The target was a PfkB family carbohydrate kinase from Micrococcales, possibly a single domain of it, and the starting design was a 68-residue minibinder.

Target sequence: MHTTPLTEAAPRETTADNRHVLVVGEALVDVVHRADGSVAEHPGGSLANVALTLGRLGRDARLATWLGHDAHGEAVRAWLDDSAVTLTPGSTDAPTTSVATAHLDAHGAATYEFDLEWRVPAGTAPDAGTLAVHTGSIAAVLEPGASDVRALVAAARDTATITYDPNARPALMGDPADARTRIE

Starting binder: GSKELAKEIKEFIKKNAPDMSEGEYKVLIKLEKDGKEKSVIFEVKGPFDDLMQDILAAVIVNFAPKYL

Predicted starting complex, target first:
Amino acid sequence: MHTTPLTEAAPRETTADNRHVLVVGEALVDVVHRADGSVAEHPGGSLANVALTLGRLGRDARLATWLGHDAHGEAVRAWLDDSAVTLTPGSTDAPTTSVATAHLDAHGAATYEFDLEWRVPAGTAPDAGTLAVHTGSIAAVLEPGASDVRALVAAARDTATITYDPNARPALMGDPADARTRIE
Amino acid sequence: GSKELAKEIKEFIKKNAPDMSEGEYKVLIKLEKDGKEKSVIFEVKGPFDDLMQDILAAVIVNFAPKYL
């Protein structure tokens, strides 16, 4: 049996074990104070959630974020570790972990408090394995990190797919909705 | 869970994806509940390929569960 040589079949898009998506943005803890006095705390952040979902889909998702060495930061790290998300170097160098707090009254009306700090970790850069850079949300608007994000995107735009989520809404402020999702 | 939902959304995107090449483009995501409409524009520079479909699915999953 002779095998017929295939035409040079595959473009060289498959790279050895370094092909990844670089997700850049916030990870935080959502804290909800309810009228009955109860308090719930949940790890979150729009970009952290996207990285987590990409990891669950089987992608090598790397998150450049800004977490502290505090109890909130440890909770976020544990949550991300369960989904094969790798934090980039420097992602735990924040003085404290960001917190978004909601206070609900007896009628369900909310007031919000944000204790947010955002920087892109020093040394964050695309490399030859970076297939895409995904960013947006709070990371794209909150300084000084927003300027860092713009610089990172500029560095990657000729070598990687760039994706941007313009929705700068913390999860606590999301409205519940039934919806048909459409791609237009 | 969320992994299964993301895979379903990806299959929907794949079946309905336009025949797109490269460039800069926007993907409009519209959600509607009780007569209220919420929209987000997902911006892309790059090909609309399998990776892009994964990224889009991941964004939608994390937006959509608030609607389900």

Every structure and every effect on binding below was computed, not measured.

The binder's second strand paired with a target strand, E43 and K45 making backbone hydrogen bonds to target Y164 and I162. Its second helix laid L51, I55, A58 and V59 on a largely nonpolar target surface that included V50, L54 and L131, while binder D50 and D54 formed salt bridges with target R59. Its first helix rested against target R56 and L57.

## Variant 1

S2->I + F63->R was flagged as far tighter in predicted binding than the starting design. On the second helix, F63 had leaned on target R169. In a shifted pose, R63 formed a salt bridge with target D165 and hydrogen bonds to S137 and the backbone of N167 and R169, a polar site apparently suited to a guanidinium group. I2 gave the first helix a new contact with target R56 and may have shared the credit. This variant became the parent sequence.

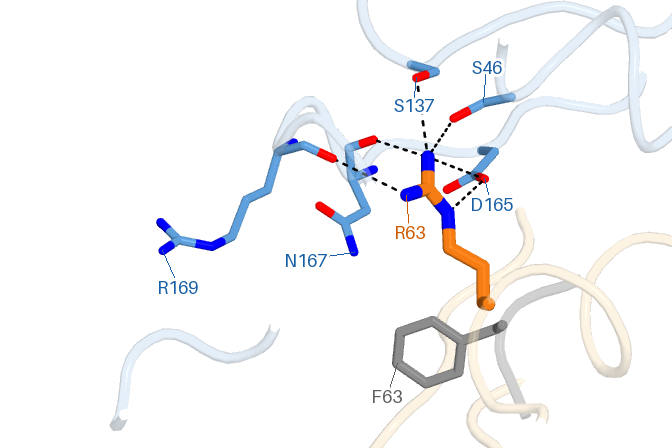
F63->R near target S137, D165, N167 and R169, with the old side chain gray, the new one orange and target residues blue. Here and below, any dashes link polar atoms that lie close in one sampled model; the discussion ignores those that don't recur across predictions.

## Variant 2

With I41->T + M52->T introduced, the computed verdict for binding was improvement. On the second strand, T41 touched target P166 as isoleucine had. On the second helix, the shorter T52 only grazed target T161 and T163, where methionine had packed. Binder Y67 gained a hydrogen bond to target D178, but contacts at the edited sites did not explain the gain. Both edits were kept.

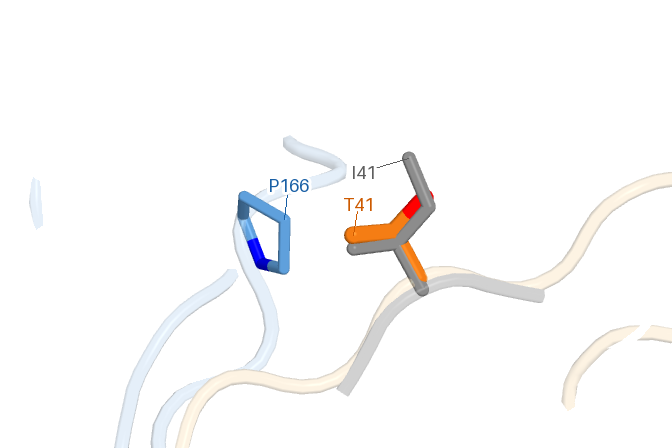
I41->T beside target P166.

## Variant 3

The prediction was that K36->N + L51->F greatly weakened binding. L51, on the second helix, had nestled among target V21, R59 and L131; F51 met target N49 in a different pose, suggesting that the ring did not fit the original site. The second-strand edit also traded K36's salt bridge with target D178 for contact with D158. The parent sequence stood.

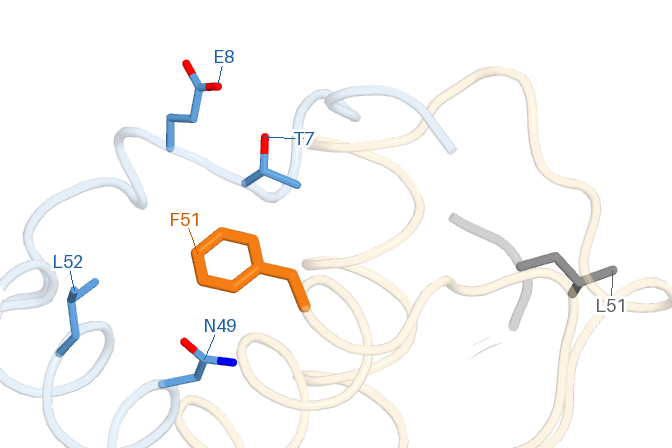
L51->F near target T7, E8, N49 and L52, with the old binder laid onto the new pose.

## Variant 4

Introducing K3->I + A6->D gave a decline in modelled binding. On the first helix, I3 lost most of lysine's contact with target R56. D6 stayed against target L57, where a carboxylate was probably less welcome than alanine's methyl. The pose shifted, and binder D50 lost its salt bridge with target R59. Neither edit was kept.

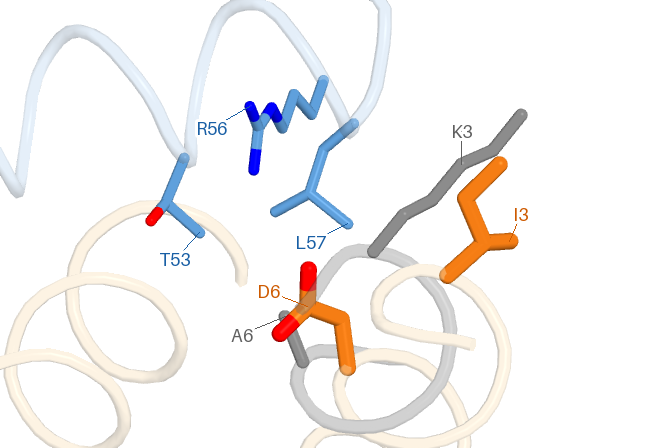
K3->I + A6->D beside target T53, R56 and L57.

## Variant 5

For S21->P + K45->N, binding was expected to be stronger than the parent sequence's. K45 had hydrogen-bonded to the backbone of target R157, but also brought two positive charges together. N45 left that arginine while preserving the strand pairing with target I162, plausibly relieving repulsion. Binder loop position 21 had no lasting target contact either way, though proline may have stiffened the loop. Both edits entered the parent sequence.

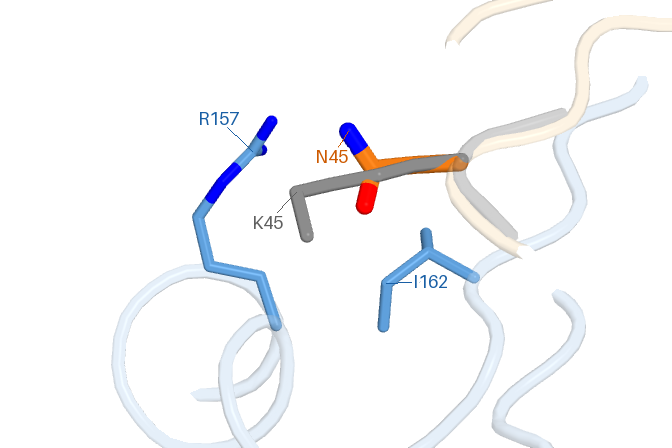
K45->N near target R157 and I162.

## Variant 6

N45->R + P65->E was flagged as looser than the parent sequence in the prediction. R45 retained the backbone pairing with target I162 but returned positive charge to the vicinity of R157, consistent with repulsion there. Neither proline nor glutamate at binder loop position 65 steadily engaged the target. Both edits were dropped.

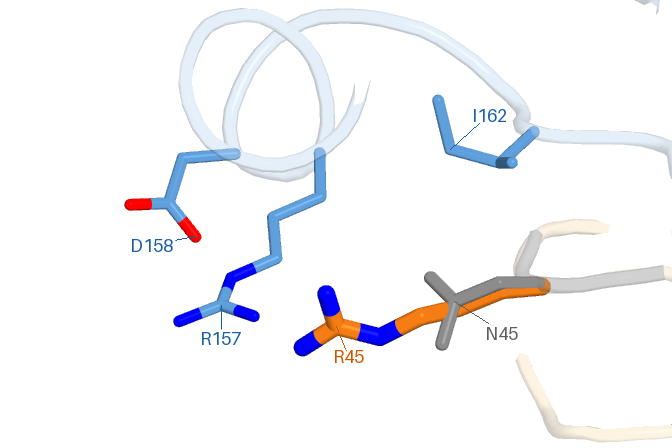
N45->R near target R157, D158 and I162.

## Variant 7

With K3->Y + R63->N introduced, the computed verdict was severe impairment of binding. Y3 lay against target R56 as lysine had. The short, neutral N63 merely brushed target D165 and N167, giving up arginine's salt bridge and hydrogen bonds, which seemed the likelier cause. The parent sequence was retained.

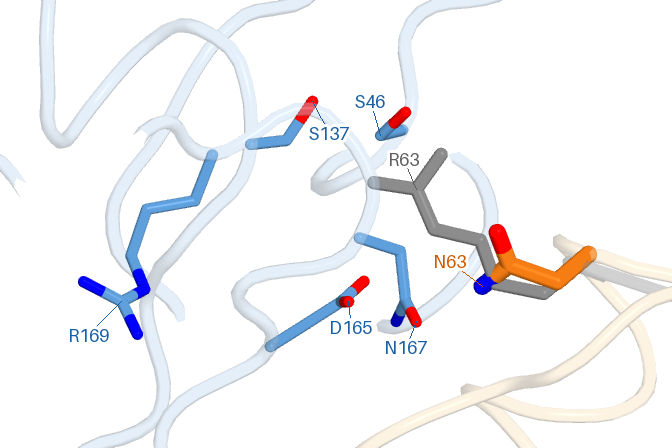
R63->N among target S137, D165, N167 and R169.

## Variant 8

The modelled result was that P21->L + L51->Y sharply weakened binding. Binder position 21 still had no steady partner. Y51 abandoned leucine's site for target M1, T7 and N49 in a different pose. As with phenylalanine, an aromatic ring appeared too bulky for the original site. Neither edit went forward.

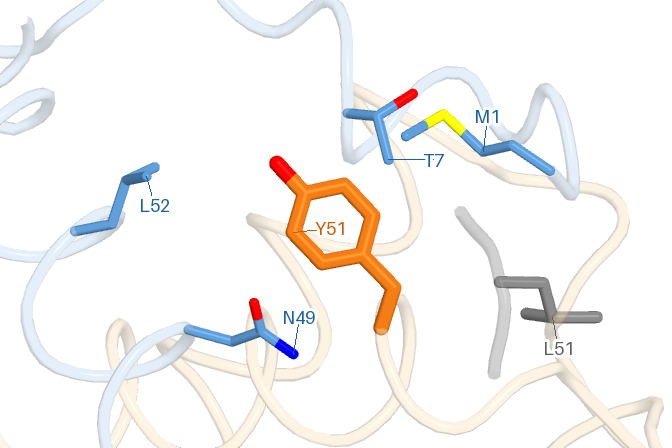
L51->Y near target M1, T7, N49 and L52, with the old binder laid onto the new pose.

## Variant 9

Introducing E22->K + R63->Y brought a decline in predicted binding. Y63 hydrogen-bonded to target D165 and touched N167, but its hydroxyl apparently could not replace arginine's charge and wider bonding network. Binder loop position 22 made no consistent target contact before or after. The edits were discarded.

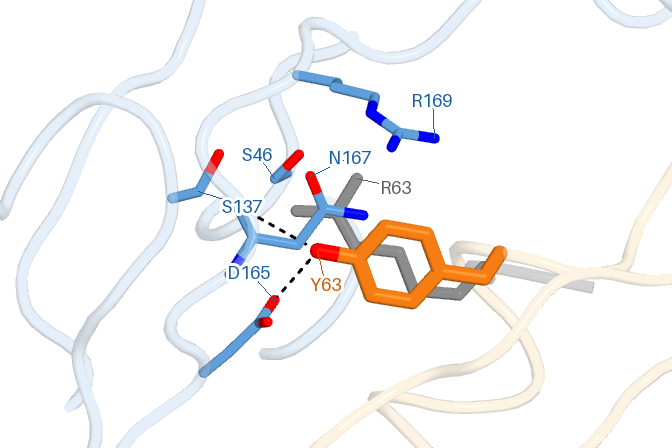
R63->Y among target S137, D165, N167 and R169.

## Variant 10

For K38->F + F42->Y, expected binding was weaker than the parent sequence's. On the second strand, F38 forfeited lysine's salt bridge with target D175, while Y42 preserved the contact with T163. Binder R63 also lost hydrogen bonds to target S137 and the R169 backbone. Either polar loss could have mattered, and neither edit was kept.

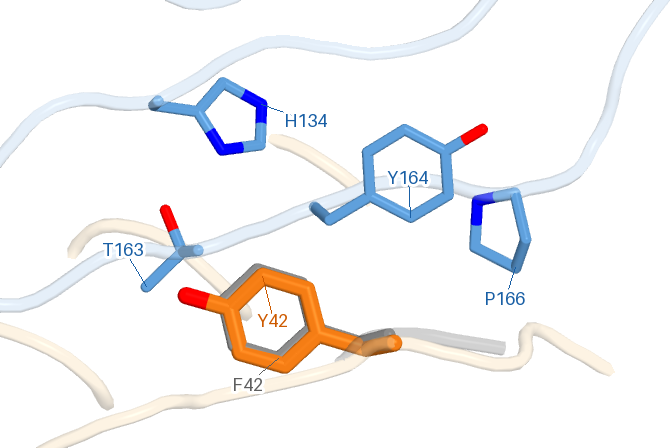
F42->Y near target H134, T163, Y164 and P166.

## Variant 11

R63->E + Y67->L was flagged as looser than the parent sequence in modelled binding. Arginine's network gave way to a carboxylate beside the negative target D165, with a new salt bridge to R169 perhaps offering partial compensation. In the binder's terminal loop, L67 lacked tyrosine's hydrogen bond to target D175. The parent sequence stood.

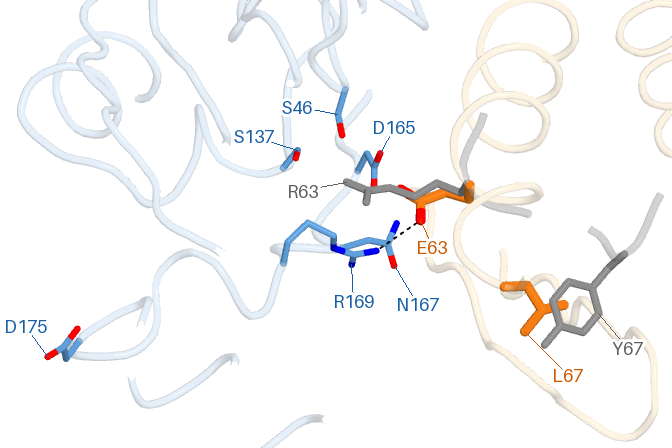
R63->E + Y67->L near target D165, R169 and D175.

## Variant 12

With T41->I + R63->K introduced, the predicted verdict for binding was impairment. Binder position 41 still touched target P166 in a shifted pose. K63 preserved the salt bridge with target D165 but not the bonds to S137, N167 or R169. Charge alone seemed insufficient, although reverting position 41 may also have hurt. Both edits were dropped.

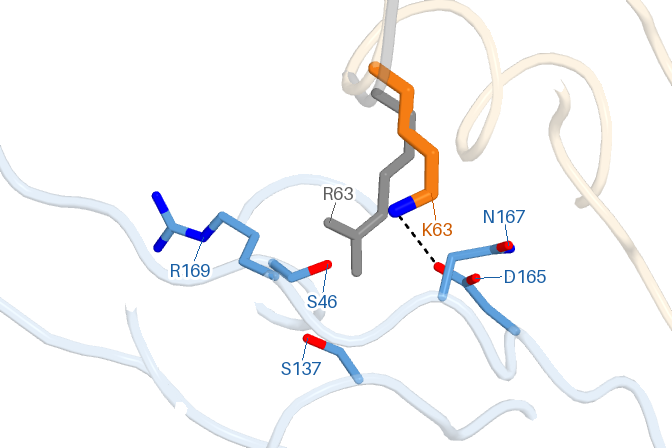
R63->K among target S137, D165, N167 and R169.

## Variant 13

The prediction was that P47->F + A58->E greatly weakened binding. A58, on the second helix, had sat against target V50, T53 and L54. E58 hydrogen-bonded to T53 but put a longer, charged side chain beside L54 and L57. It may have wedged the partners apart, since the pose shifted and the first helix lost contacts with target R56 and L57. Binder loop residue F47 gained a backbone hydrogen bond to target T161, which proline had only grazed. Neither edit was kept.

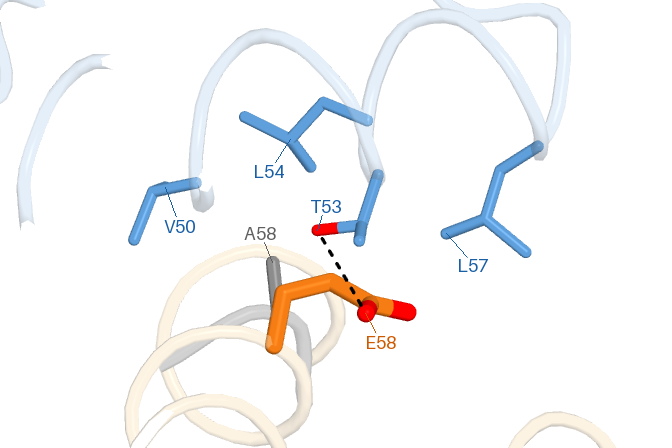
A58->E against target V50, T53, L54 and L57.

## Variant 14

Introducing K7->R + N45->L gave no appreciable shift in computed binding. On the first helix, R7 skimmed target L57 as lysine had. L45 kept the backbone pairing and added packing against target R157 and I162, without evident benefit. The parent sequence was unchanged.

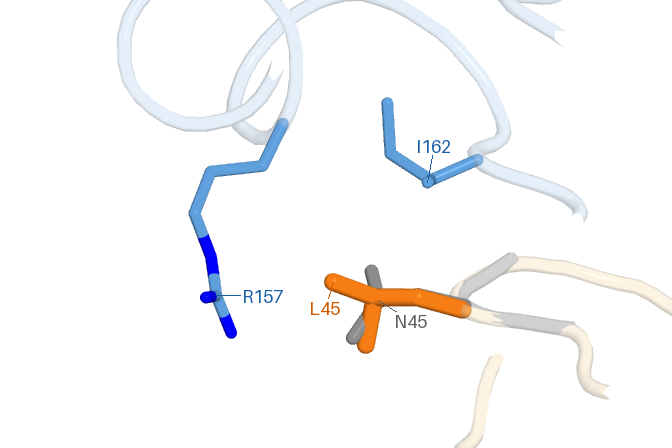
N45->L beside target R157 and I162.

## Variant 15

For N45->T + N62->Q, binding was expected to be on par with the parent sequence's. T45 maintained the pairing with target I162. On the second helix, Q62 exchanged hydrogen bonds to target T53 and the N49 backbone for one to S46, seemingly an even trade. Neither edit was adopted.

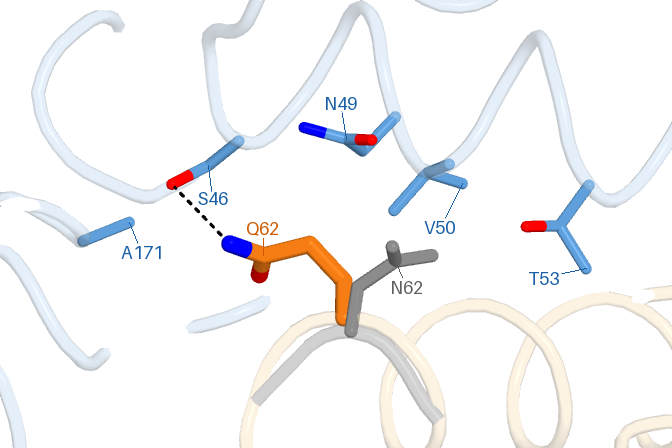
N62->Q near target S46, N49 and T53.

## The resulting design

Variant 5 was the best overall, with far stronger predicted binding than the start. It carried S2->I + S21->P + I41->T + K45->N + M52->T + F63->R.

Final binder: GIKELAKEIKEFIKKNAPDMPEGEYKVLIKLEKDGKEKSVTFEVNGPFDDLTQDILAAVIVNRAPKYL

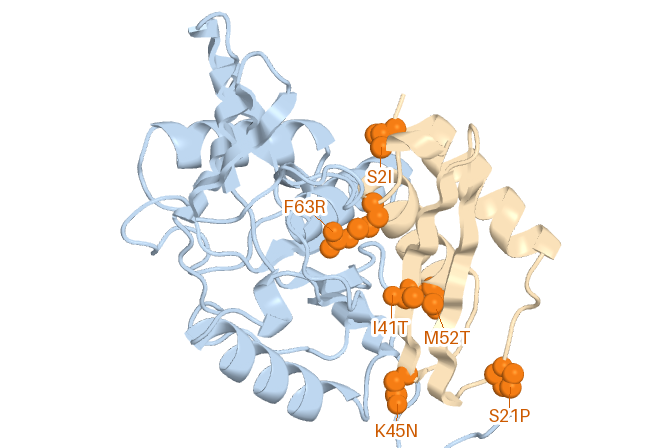
The final complex, with the target pale blue, the binder pale orange and side chains that differ from the start as orange spheres.

Because edits came in pairs, preferences at single positions remained inferences. The predictions favored a binder strand paired through positions 43 and 45 with target Y164 and I162, and a helix presenting compact aliphatic side chains at L51, I55 and A58. Acidic D50 and D54 faced target R59, and basic K38 faced target D175. At binder position 63 they favored arginine, which supplied both a charge for target D165 and hydrogen bonds around it.

Binder position 45 tolerated several neutral residues, and position 62 either amide. The predictions argued against positive charge at binder position 45, aromatic rings at 51, carboxylates replacing the alanines at 6 and 58, and every tested replacement for R63.